# Reading a nanobody interface on a lipoyl-type domain

One histidine stands out at this site. It is the only aromatic side chain in a patch otherwise built mostly from leucine, valine, proline and glycine, with a few polar residues at its edges. A binder must therefore cover a greasy surface while making peace with one ring that can also form hydrogen bonds.

The target is the dihydrolipoamide acyltransferase component of the branched-chain alpha-keto acid dehydrogenase complex from Pseudonocardia, and the chain shown may be one domain of it. The binder is a nanobody. Everything below, structures and changes in binding alike, is computed; nothing has been measured.

Target sequence: MSTDIVMPQLGLTMETGILTGWLVQEGATVAQDDPVAEISTDKVEHELVAPADGVITILRPADDEAELPVGTVLARLN

Starting binder sequence: QVQLVESGGGLVQPGRSLRLSCAASGYIYVIYFAAWYRQAPGKQRELVASIMLGGGSEYADSVKGRFTISRDNGKNTVYLQMNSLKPEDTAVYYCNVNGLDYWGQGTQVTVSS

This is the structural model for those sequences.
Amino acid sequence: MSTDIVMPQLGLTMETGILTGWLVQEGATVAQDDPVAEISTDKVEHELVAPADGVITILRPADDEAELPVGTVLARLN
Amino acid sequence: QVQLVESGGGLVQPGRSLRLSCAASGYIYVIYFAAWYRQAPGKQRELVASIMLGGGSEYADSVKGRFTISRDNGKNTVYLQMNSLKPEDTAVYYCNVNGLDYWGQGTQVTVSS
């Protein structure tokens, strides 16, 4: 069973977020609630957590200059 | 899969209350942002209420003081408490979670004498 880790909306006016860092490496085994990534908006910085246990496949690199729309798939857990 | 199920709607008289629920299932375990929208026949879907990371809430002017949005991450559920209902609140109500393009069937609210 696979689960997408996506850029979530954090506030009403947010259309994009920035993936500023990965806290785990490609192929890592993670548990539900483990921090996996850092995202930011013009108002908020936040850590995304793993929504389930699994092995992470990273689909996008962190890039402080790339704005990613809400819903962009950042990684997958298998 | 992600699935949203709205419930709690019904036919009520003006002035009464309803509490809507939106249960998220599948792989949504943290509700960072949630919103309720409503759509009456022939009208555009409109934002009714939202709750953001940190707990701040926003409301459409037409519902301020009457409606309250809340969330319970322990139950993966979003609520809309609707008090002092008016005929103009009649619509299908939809929830949205984390701004994602997943939508349920909605729950019908009809306010009529």

Numbering runs sequentially along each chain. The histidine is target His46, on a strand beside Leu48 and Val49; the neighboring loop runs from Met7 to Leu12. In the starting model, binder Tyr32 and Phe33 (CDR1) and Leu53 (CDR2) cover much of this surface, while Asn98 and Leu100 (CDR3) reach Pro8, Gln9 and Val6. Each mutant below is compared with the running best, which is at first the starting design.

## Glutamate at 32, asparagine at 99

This mutant carries glutamate in place of Tyr32 in CDR1 and asparagine in place of Gly99 in CDR3. Its predicted affinity decreases greatly, so the starting design remains the running best. Tyr32 packs against target Pro8, Leu10, His46 and Leu48; Gly99 only grazes Gln9 and Val70. The model finds no reliable placement for the mutant. A likely reason is that glutamate brings negative charge to a largely apolar pocket, though the two replacements are not separated.

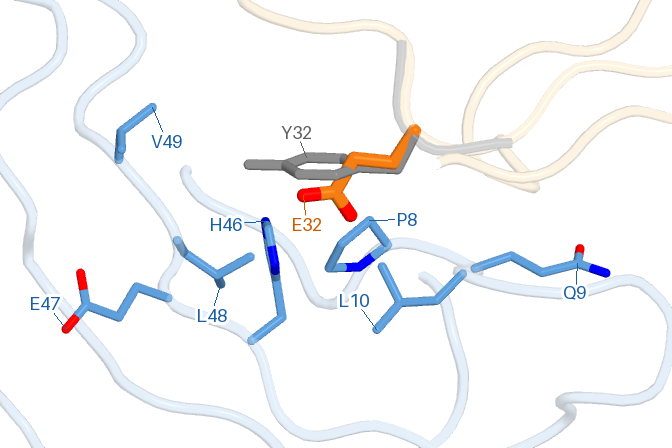
Glutamate (orange) in place of Tyr32 (gray), laid onto the earlier pose, with target residues including Pro8, Leu10, His46 and Leu48 in blue. Throughout, dashed lines are the polar contacts of just the one model drawn; a bond that most other predictions lack is treated as absent in the text.

## Asparagine at 28, isoleucine at 53

Here asparagine takes the place of Ile28 in CDR1, and isoleucine the place of Leu53 in CDR2. The calculation favors the pair, and both replacements enter the running best. Ile28 has no steady partner on the target, while Asn28 lightly touches Gln32 and Pro51. Ile53 keeps what Leu53 had: packing on Leu10 and His46, and a hydrogen bond between its backbone and that of Leu10. Similar size and greasiness probably explain why that contact survives, but the contacts do not show where the gain arises.

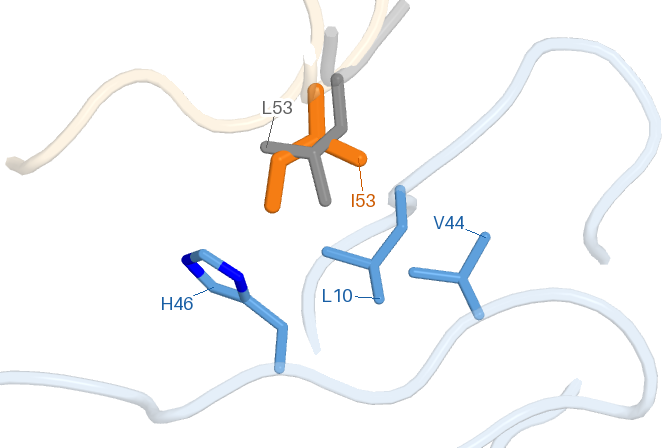
Isoleucine in place of Leu53, shown with target Leu10, Val44 and His46.

## Glutamate at 53, arginine at 99

Glutamate now stands in place of Ile53, with arginine in place of Gly99. The pair is strongly disfavored by the calculation and is not carried forward. In the running best, Ile53 packs on target Leu10 and His46 and Gly99 makes only slight contact with Gln9 and Val70. No dependable pose emerges for the mutant. A charged carboxylate is probably a poor substitute for an aliphatic side chain against Leu10, but the arginine may share the blame.

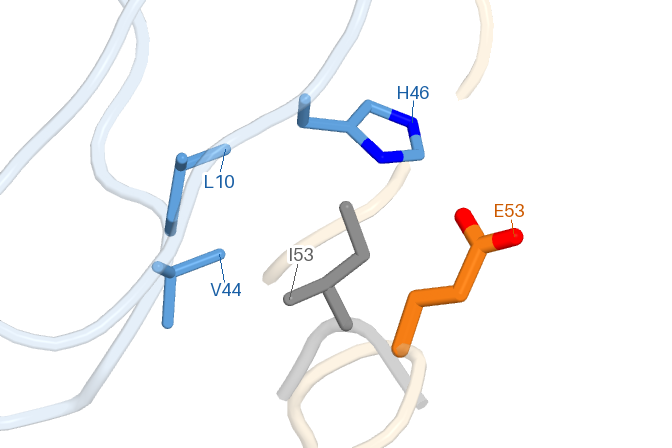
Glutamate in place of Ile53, laid onto the earlier pose, with target Leu10, Val44 and His46.

## Alanine at 32, aspartate at 58

This mutant has alanine in place of Tyr32 and aspartate in place of Glu58 in CDR2. Predicted affinity falls by a large margin, leaving the running best unchanged. There, Tyr32 packs on Pro8, Leu10, His46 and Leu48, and its side chain also hydrogen-bonds to the backbone of target Val49. Glu58 merely brushes Leu12. The mutant's placement is uncertain, so its new contacts cannot be read. Alanine is too small to replace the tyrosine's packing, and it cannot make the side-chain hydrogen bond; that is the likelier source of the loss, not a proven one.

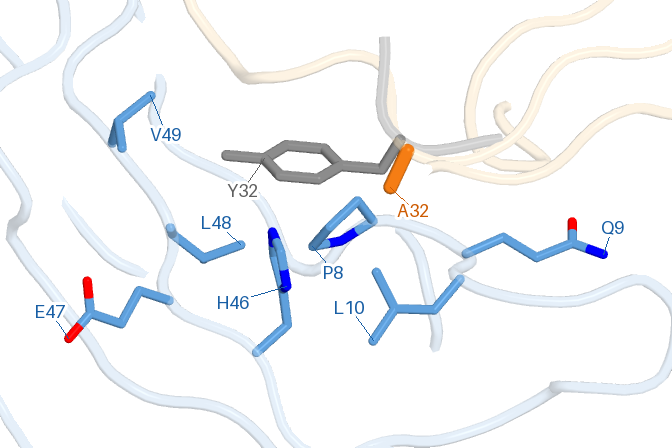
Alanine in place of Tyr32, laid onto the earlier pose, with target residues including Pro8, Leu10, His46 and Val49.

## Arginine at 53, serine at 56

Arginine replaces Ile53, and serine replaces Gly56, also in CDR2. The calculation disfavors this mutant heavily, and the running best stands. Ile53 supplies packing on Leu10 and His46; Gly56 has no steady contact to lose. Again the model cannot place the binder with confidence. Arginine's long, charged side chain seems ill suited to the aliphatic contact with Leu10, although the serine is not ruled out as a contributor.

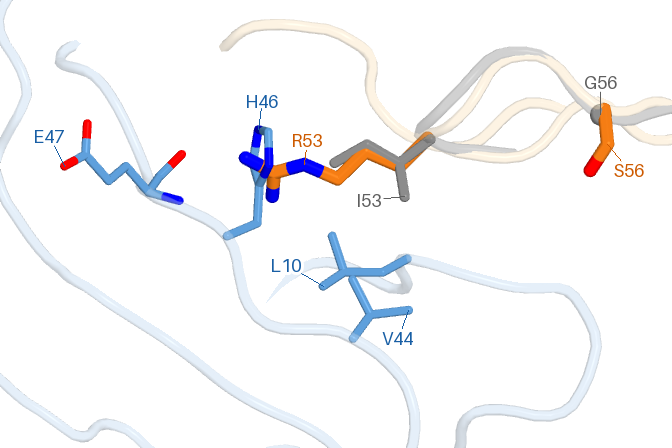
Arginine in place of Ile53 and serine in place of Gly56, laid onto the earlier pose, with target Leu10, Val44, His46 and Glu47.

## Phenylalanine at 29, methionine at 100

With phenylalanine in place of Tyr29 in CDR1 and methionine in place of Leu100 in CDR3, predicted affinity decreases, though not drastically. Neither replacement is kept. Phe29 touches target Pro51 as lightly as Tyr29 does. Met100 still packs on Val6 and adds Gly71. The contacts therefore do not explain the loss: an extra neighbor does not guarantee a better predicted interface.

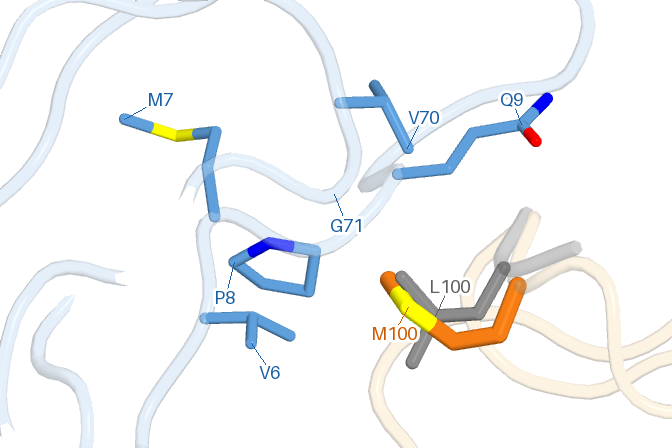
Methionine in place of Leu100, shown with target residues including Val6, Met7, Val70 and Gly71.

## Serine at 52, alanine at 57

This mutant places serine where Met52 stood and alanine where Ser57 stood, both in CDR2. Predicted affinity increases, and the pair joins the running best. Met52 packs on target Gly11; Ser52 has only slight contact with Leu10, Gly11 and Leu12. Position 57 has no steady contact before or after. The listed contacts, if anything, weaken, so they leave the improvement unexplained.

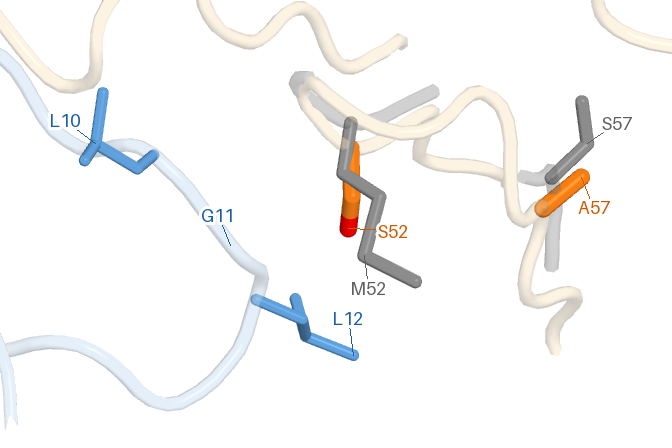
Serine in place of Met52 and alanine in place of Ser57, shown with target Leu10, Gly11 and Leu12.

## Isoleucine at 32, tyrosine at 53

Isoleucine comes in for Tyr32 while tyrosine comes in for Ile53. The calculation puts this mutant far below the running best, which is retained. Tyr32 had packed around His46 and hydrogen-bonded to the backbone of Val49; Ile53 had packed on Leu10 and His46. No trustworthy pose replaces that arrangement. Isoleucine is greasy but has neither ring nor hydroxyl, which may matter at 32; the separate effect of tyrosine at 53 remains unknown.

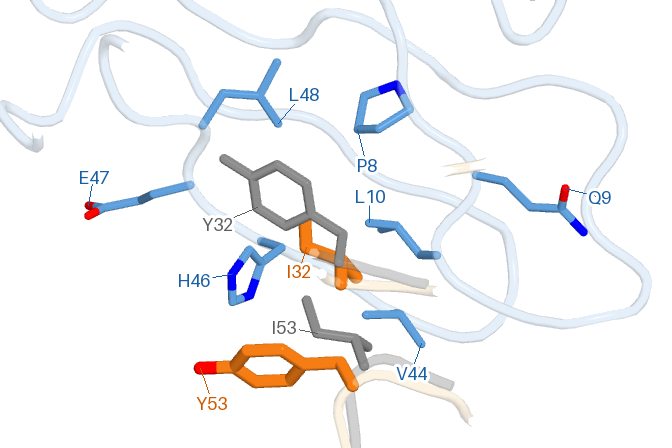
Isoleucine in place of Tyr32 and tyrosine in place of Ile53, laid onto the earlier pose, with target residues including Pro8, Leu10, His46 and Leu48.

## Valine at 33, methionine at 53

The next mutant has valine in place of Phe33 in CDR1 and methionine in place of Ile53. It is strongly disfavored by the calculation, and neither replacement is adopted. Phe33 packs along the target loop from Gln9 to Leu12, beside Ile53's contact with Leu10. The mutant's pose is unreliable. Valine is much smaller than phenylalanine and probably covers less of that loop, but methionine's part cannot be isolated.

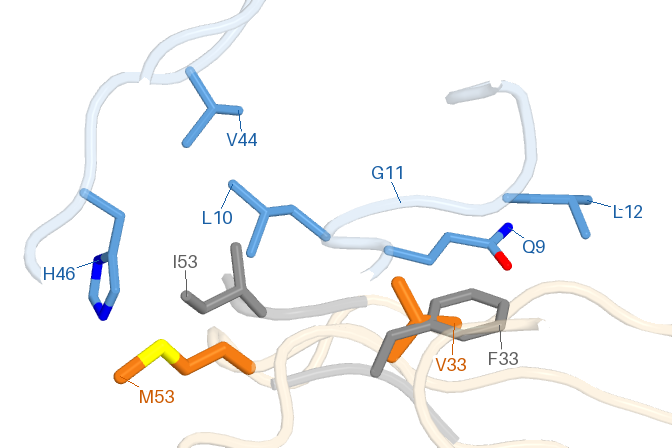
Valine in place of Phe33 and methionine in place of Ile53, laid onto the earlier pose, with target residues including Gln9, Leu10, Leu12 and His46.

## Phenylalanine at 27, arginine at 28

Phenylalanine replaces Tyr27, and arginine replaces Asn28, both in CDR1. Predicted affinity increases, so both become part of the running best. Tyr27's faint contact with target Thr3 and Pro51 disappears. Arg28 lightly touches Thr3, Pro51 and Ala52, whereas Asn28 brushed Gln32 and Pro51. Elsewhere, binder Glu58 loses its packing on Leu12. The target chain is rich in acidic residues, so arginine's positive charge may help, but this is an inference and the two replacements arrive together.

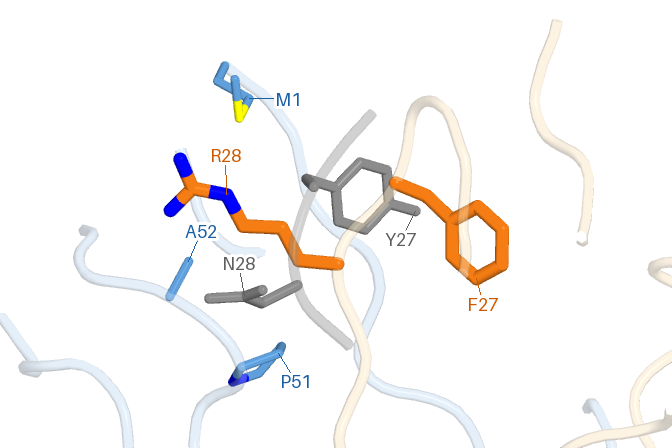
Arginine in place of Asn28 and phenylalanine in place of Tyr27, with the old binder laid onto the new pose and target Met1, Pro51 and Ala52.

## Aspartate at 98, methionine at 100

Aspartate in place of Asn98 joins methionine in place of Leu100, both in CDR3. The mutant suffers a large predicted loss, and the running best is untouched. Asn98 packs on target Pro8 and its backbone hydrogen-bonds to that of Gln9; Leu100 packs on Val6. The model no longer places these residues confidently. Aspartate is close to asparagine in size but adds negative charge, a plausible but unisolated cause.

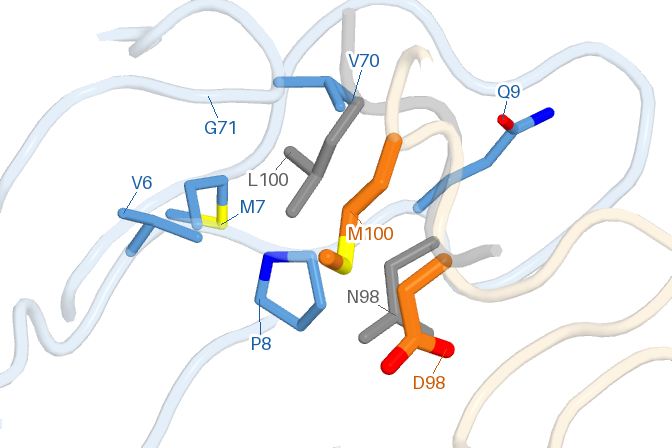
Aspartate in place of Asn98 and methionine in place of Leu100, shown with target residues including Val6, Pro8, Gln9 and Gly71.

## Threonine at 28, leucine at 33

Threonine replaces Arg28 and leucine replaces Phe33. The calculation disfavors the pair by a wide margin, so neither is carried forward. Thr28 lightly touches target Gln32 and Pro51, and Leu33 still packs on Gln9, Leu10, Gly11 and Leu12. The visible damage lies elsewhere: Ile53 loses both its packing on Leu10 and its backbone hydrogen bond there. That disruption probably contributes, though the contacts do not tell which replacement provokes it.

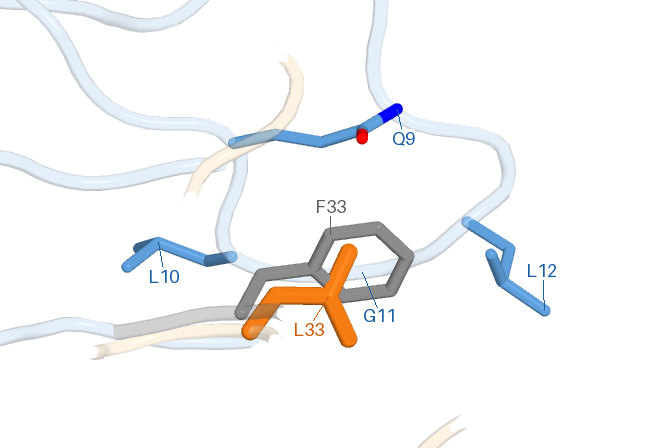
Leucine in place of Phe33, shown with target Gln9, Leu10, Gly11 and Leu12.

## Valine at 29, glutamine at 32

In this mutant valine stands in for Tyr29 and glutamine for Tyr32. Predicted affinity decreases strongly; the running best holds. Val29 gives up a light touch on target Pro51. Gln32 keeps Pro8 and Leu10 and gains a hydrogen bond to His46, but loses packing on Leu48 and the hydrogen bond to the backbone of Val49. A polar partner for the histidine seems not to compensate for the lost aromatic side chain.

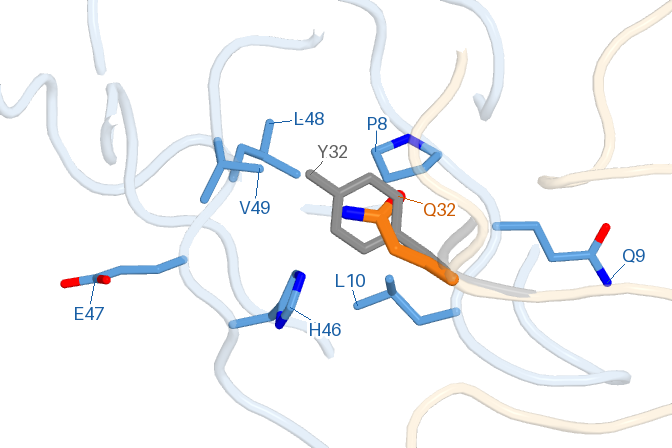
Glutamine in place of Tyr32, shown with target residues including Pro8, Leu10, His46 and Val49.

## Histidine at 32, methionine at 98

Histidine takes over from Tyr32, and methionine from Asn98. The mutant is strongly disfavored by the calculation and is set aside. Tyr32's contacts around His46 and Asn98's with Pro8 and Gln9 have no confidently modelled successors. Histidine keeps an aromatic ring but is smaller and more polar than tyrosine, which may weaken its packing. The methionine is an equally open suspect.

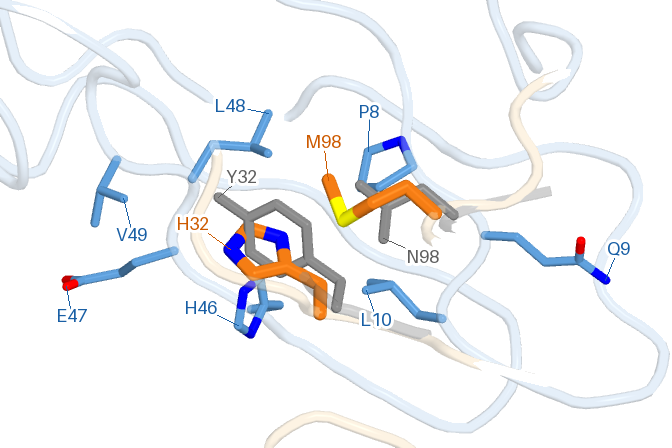
Histidine in place of Tyr32 and methionine in place of Asn98, shown with target residues including Pro8, Gln9, Leu10 and His46.

## Phenylalanine at 28, aspartate at 30

Phenylalanine replaces Arg28, and aspartate replaces Val30, also in CDR1. Predicted affinity drops greatly, and the running best persists. Phe28 keeps only a slight touch on target Pro51. Val30 had packed on Val49 and Pro51; Asp30 instead sits near target Asp33, which has the same charge. Glu58 regains packing on Leu12, without rescuing the prediction. Repulsion between the two aspartates is a reasonable explanation, with the loss of Arg28 a possible second factor.

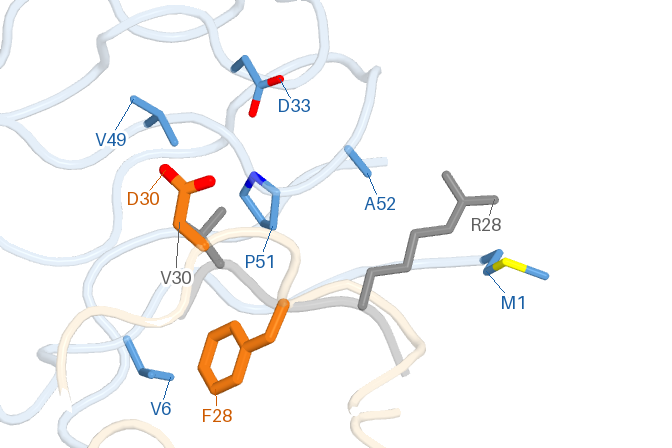
Phenylalanine in place of Arg28 and aspartate in place of Val30, shown with target residues including Asp33, Val49 and Pro51.

## Leucine at 33, arginine at 53

Leucine in place of Phe33 is combined with arginine in place of Ile53. The calculation disfavors the mutant, plainly but not by a large margin, and the running best is kept. Leu33 retains its packing from Gln9 to Leu12. Arg53 barely meets Val49 and loses both the packing and the backbone hydrogen bond of Ile53, while Tyr32 no longer packs on His46. New packing by Arg28 on Gln32 and by binder Ser50 on Leu12 does not appear to make up for the loss of an apolar side chain at 53.

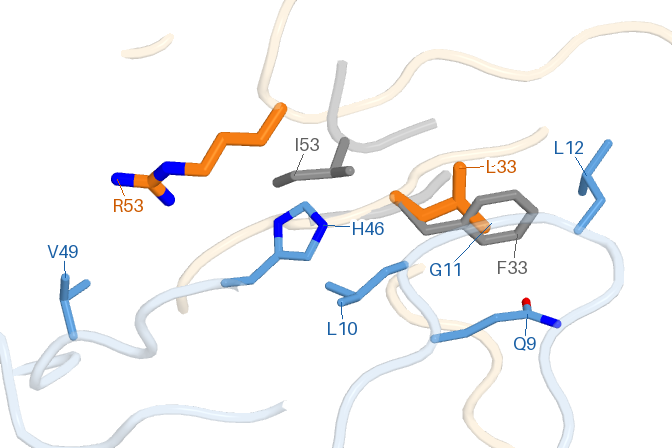
Leucine in place of Phe33 and arginine in place of Ile53, shown with target residues including Leu10, Leu12, His46 and Val49.

## Tryptophan at 33, leucine at 58

Tryptophan replaces Phe33 and leucine replaces Glu58. This brings a large decrease in predicted affinity, and the running best carries on unchanged. Phe33 packs on Gln9, Leu10, Gly11 and Leu12, while Glu58 just reaches Leu12. The mutant has no confident placement. Tryptophan is aromatic but larger, so it may not fit where phenylalanine does; leucine at 58 could also contribute.

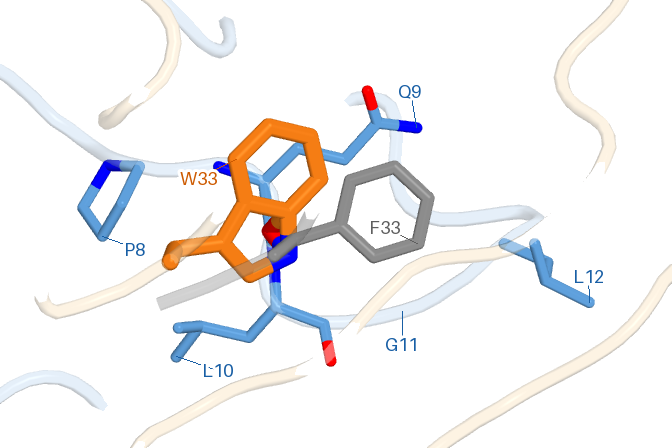
Tryptophan in place of Phe33, shown with target Pro8, Gln9, Leu10, Gly11 and Leu12.

## Histidine at 32, leucine at 33

Two neighbors in CDR1 change together: histidine in place of Tyr32 and leucine in place of Phe33. The calculation disfavors them heavily, and neither is retained. The pair they replace covers target residues from Pro8 to Leu12, along with His46 and Leu48. With the pose unresolved, the contacts cannot apportion the loss, but giving up tyrosine's larger ring and phenylalanine's aromaticity at once is a plausible cause.

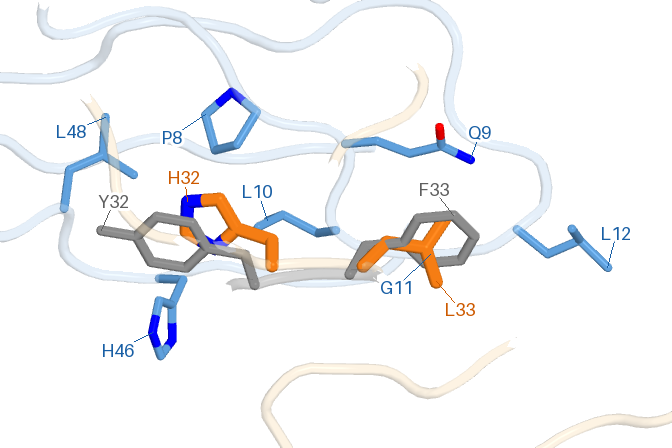
Histidine in place of Tyr32 and leucine in place of Phe33, laid onto the earlier pose, with target residues including Pro8, Leu10, Leu12 and His46.

## Tryptophan at 33, tyrosine at 52

Tryptophan again replaces Phe33, now with tyrosine in place of Ser52. Predicted affinity decreases sharply, and the running best is not displaced. Phe33's packing along the Gln9 to Leu12 loop and Ser52's light contacts with Leu10, Gly11 and Leu12 give way to an uncertain pose. Both newcomers are bulkier than the residues they replace, so crowding against this loop is a fair inference.

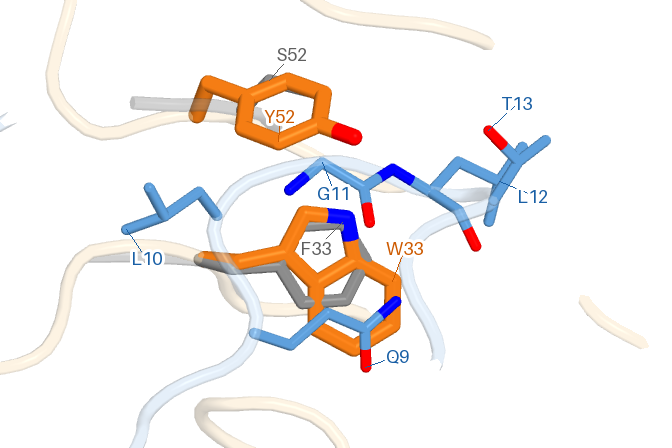
Tryptophan in place of Phe33 and tyrosine in place of Ser52, laid onto the earlier pose, with target residues including Gln9, Leu10, Leu12 and Thr13.

## The overall best design

The best design combines phenylalanine at 27, arginine at 28, serine at 52, isoleucine at 53 and alanine at 57. Its predicted affinity is far higher than that of the starting design, and its interface is modelled with confidence.

Final binder sequence: QVQLVESGGGLVQPGRSLRLSCAASGFRYVIYFAAWYRQAPGKQRELVASISIGGGAEYADSVKGRFTISRDNGKNTVYLQMNSLKPEDTAVYYCNVNGLDYWGQGTQVTVSS

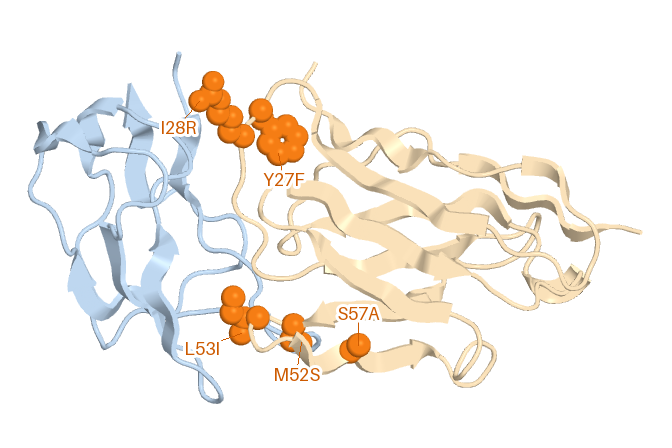
The whole final complex, with the target in pale blue, the binder in pale orange and the side chains that differ from the start as orange spheres.

## What this target wants from a binder

The predictions favor an apolar, well-fitted core. At 32, tyrosine packs around His46 and hydrogen-bonds to the backbone of Val49; glutamate, alanine, isoleucine, glutamine and histidine all accompany large predicted losses. At 33, phenylalanine suits the Gln9 to Leu12 loop. Valine, leucine and tryptophan appear only in disfavored mutants, although leucine can preserve the contacts. At 53, an aliphatic residue is favored, with isoleucine in the best design; glutamate, arginine, tyrosine and methionine are best avoided.

Around that core, the predictions favor keeping Asn98 against Pro8 and Gln9, Leu100 against Val6, and Val30 against Val49 and Pro51. An acidic residue at 30 risks repulsion from Asp33. Arginine at 28 and small serine at 52 belong to favored combinations, though their contacts are slight. Leu47, which packs on Leu12, is never varied, so its importance is untested.

Every mutant changes two positions at once, so these are preferences rather than isolated effects. The most useful next comparisons would be single replacements, above all at 28, 52 and 53.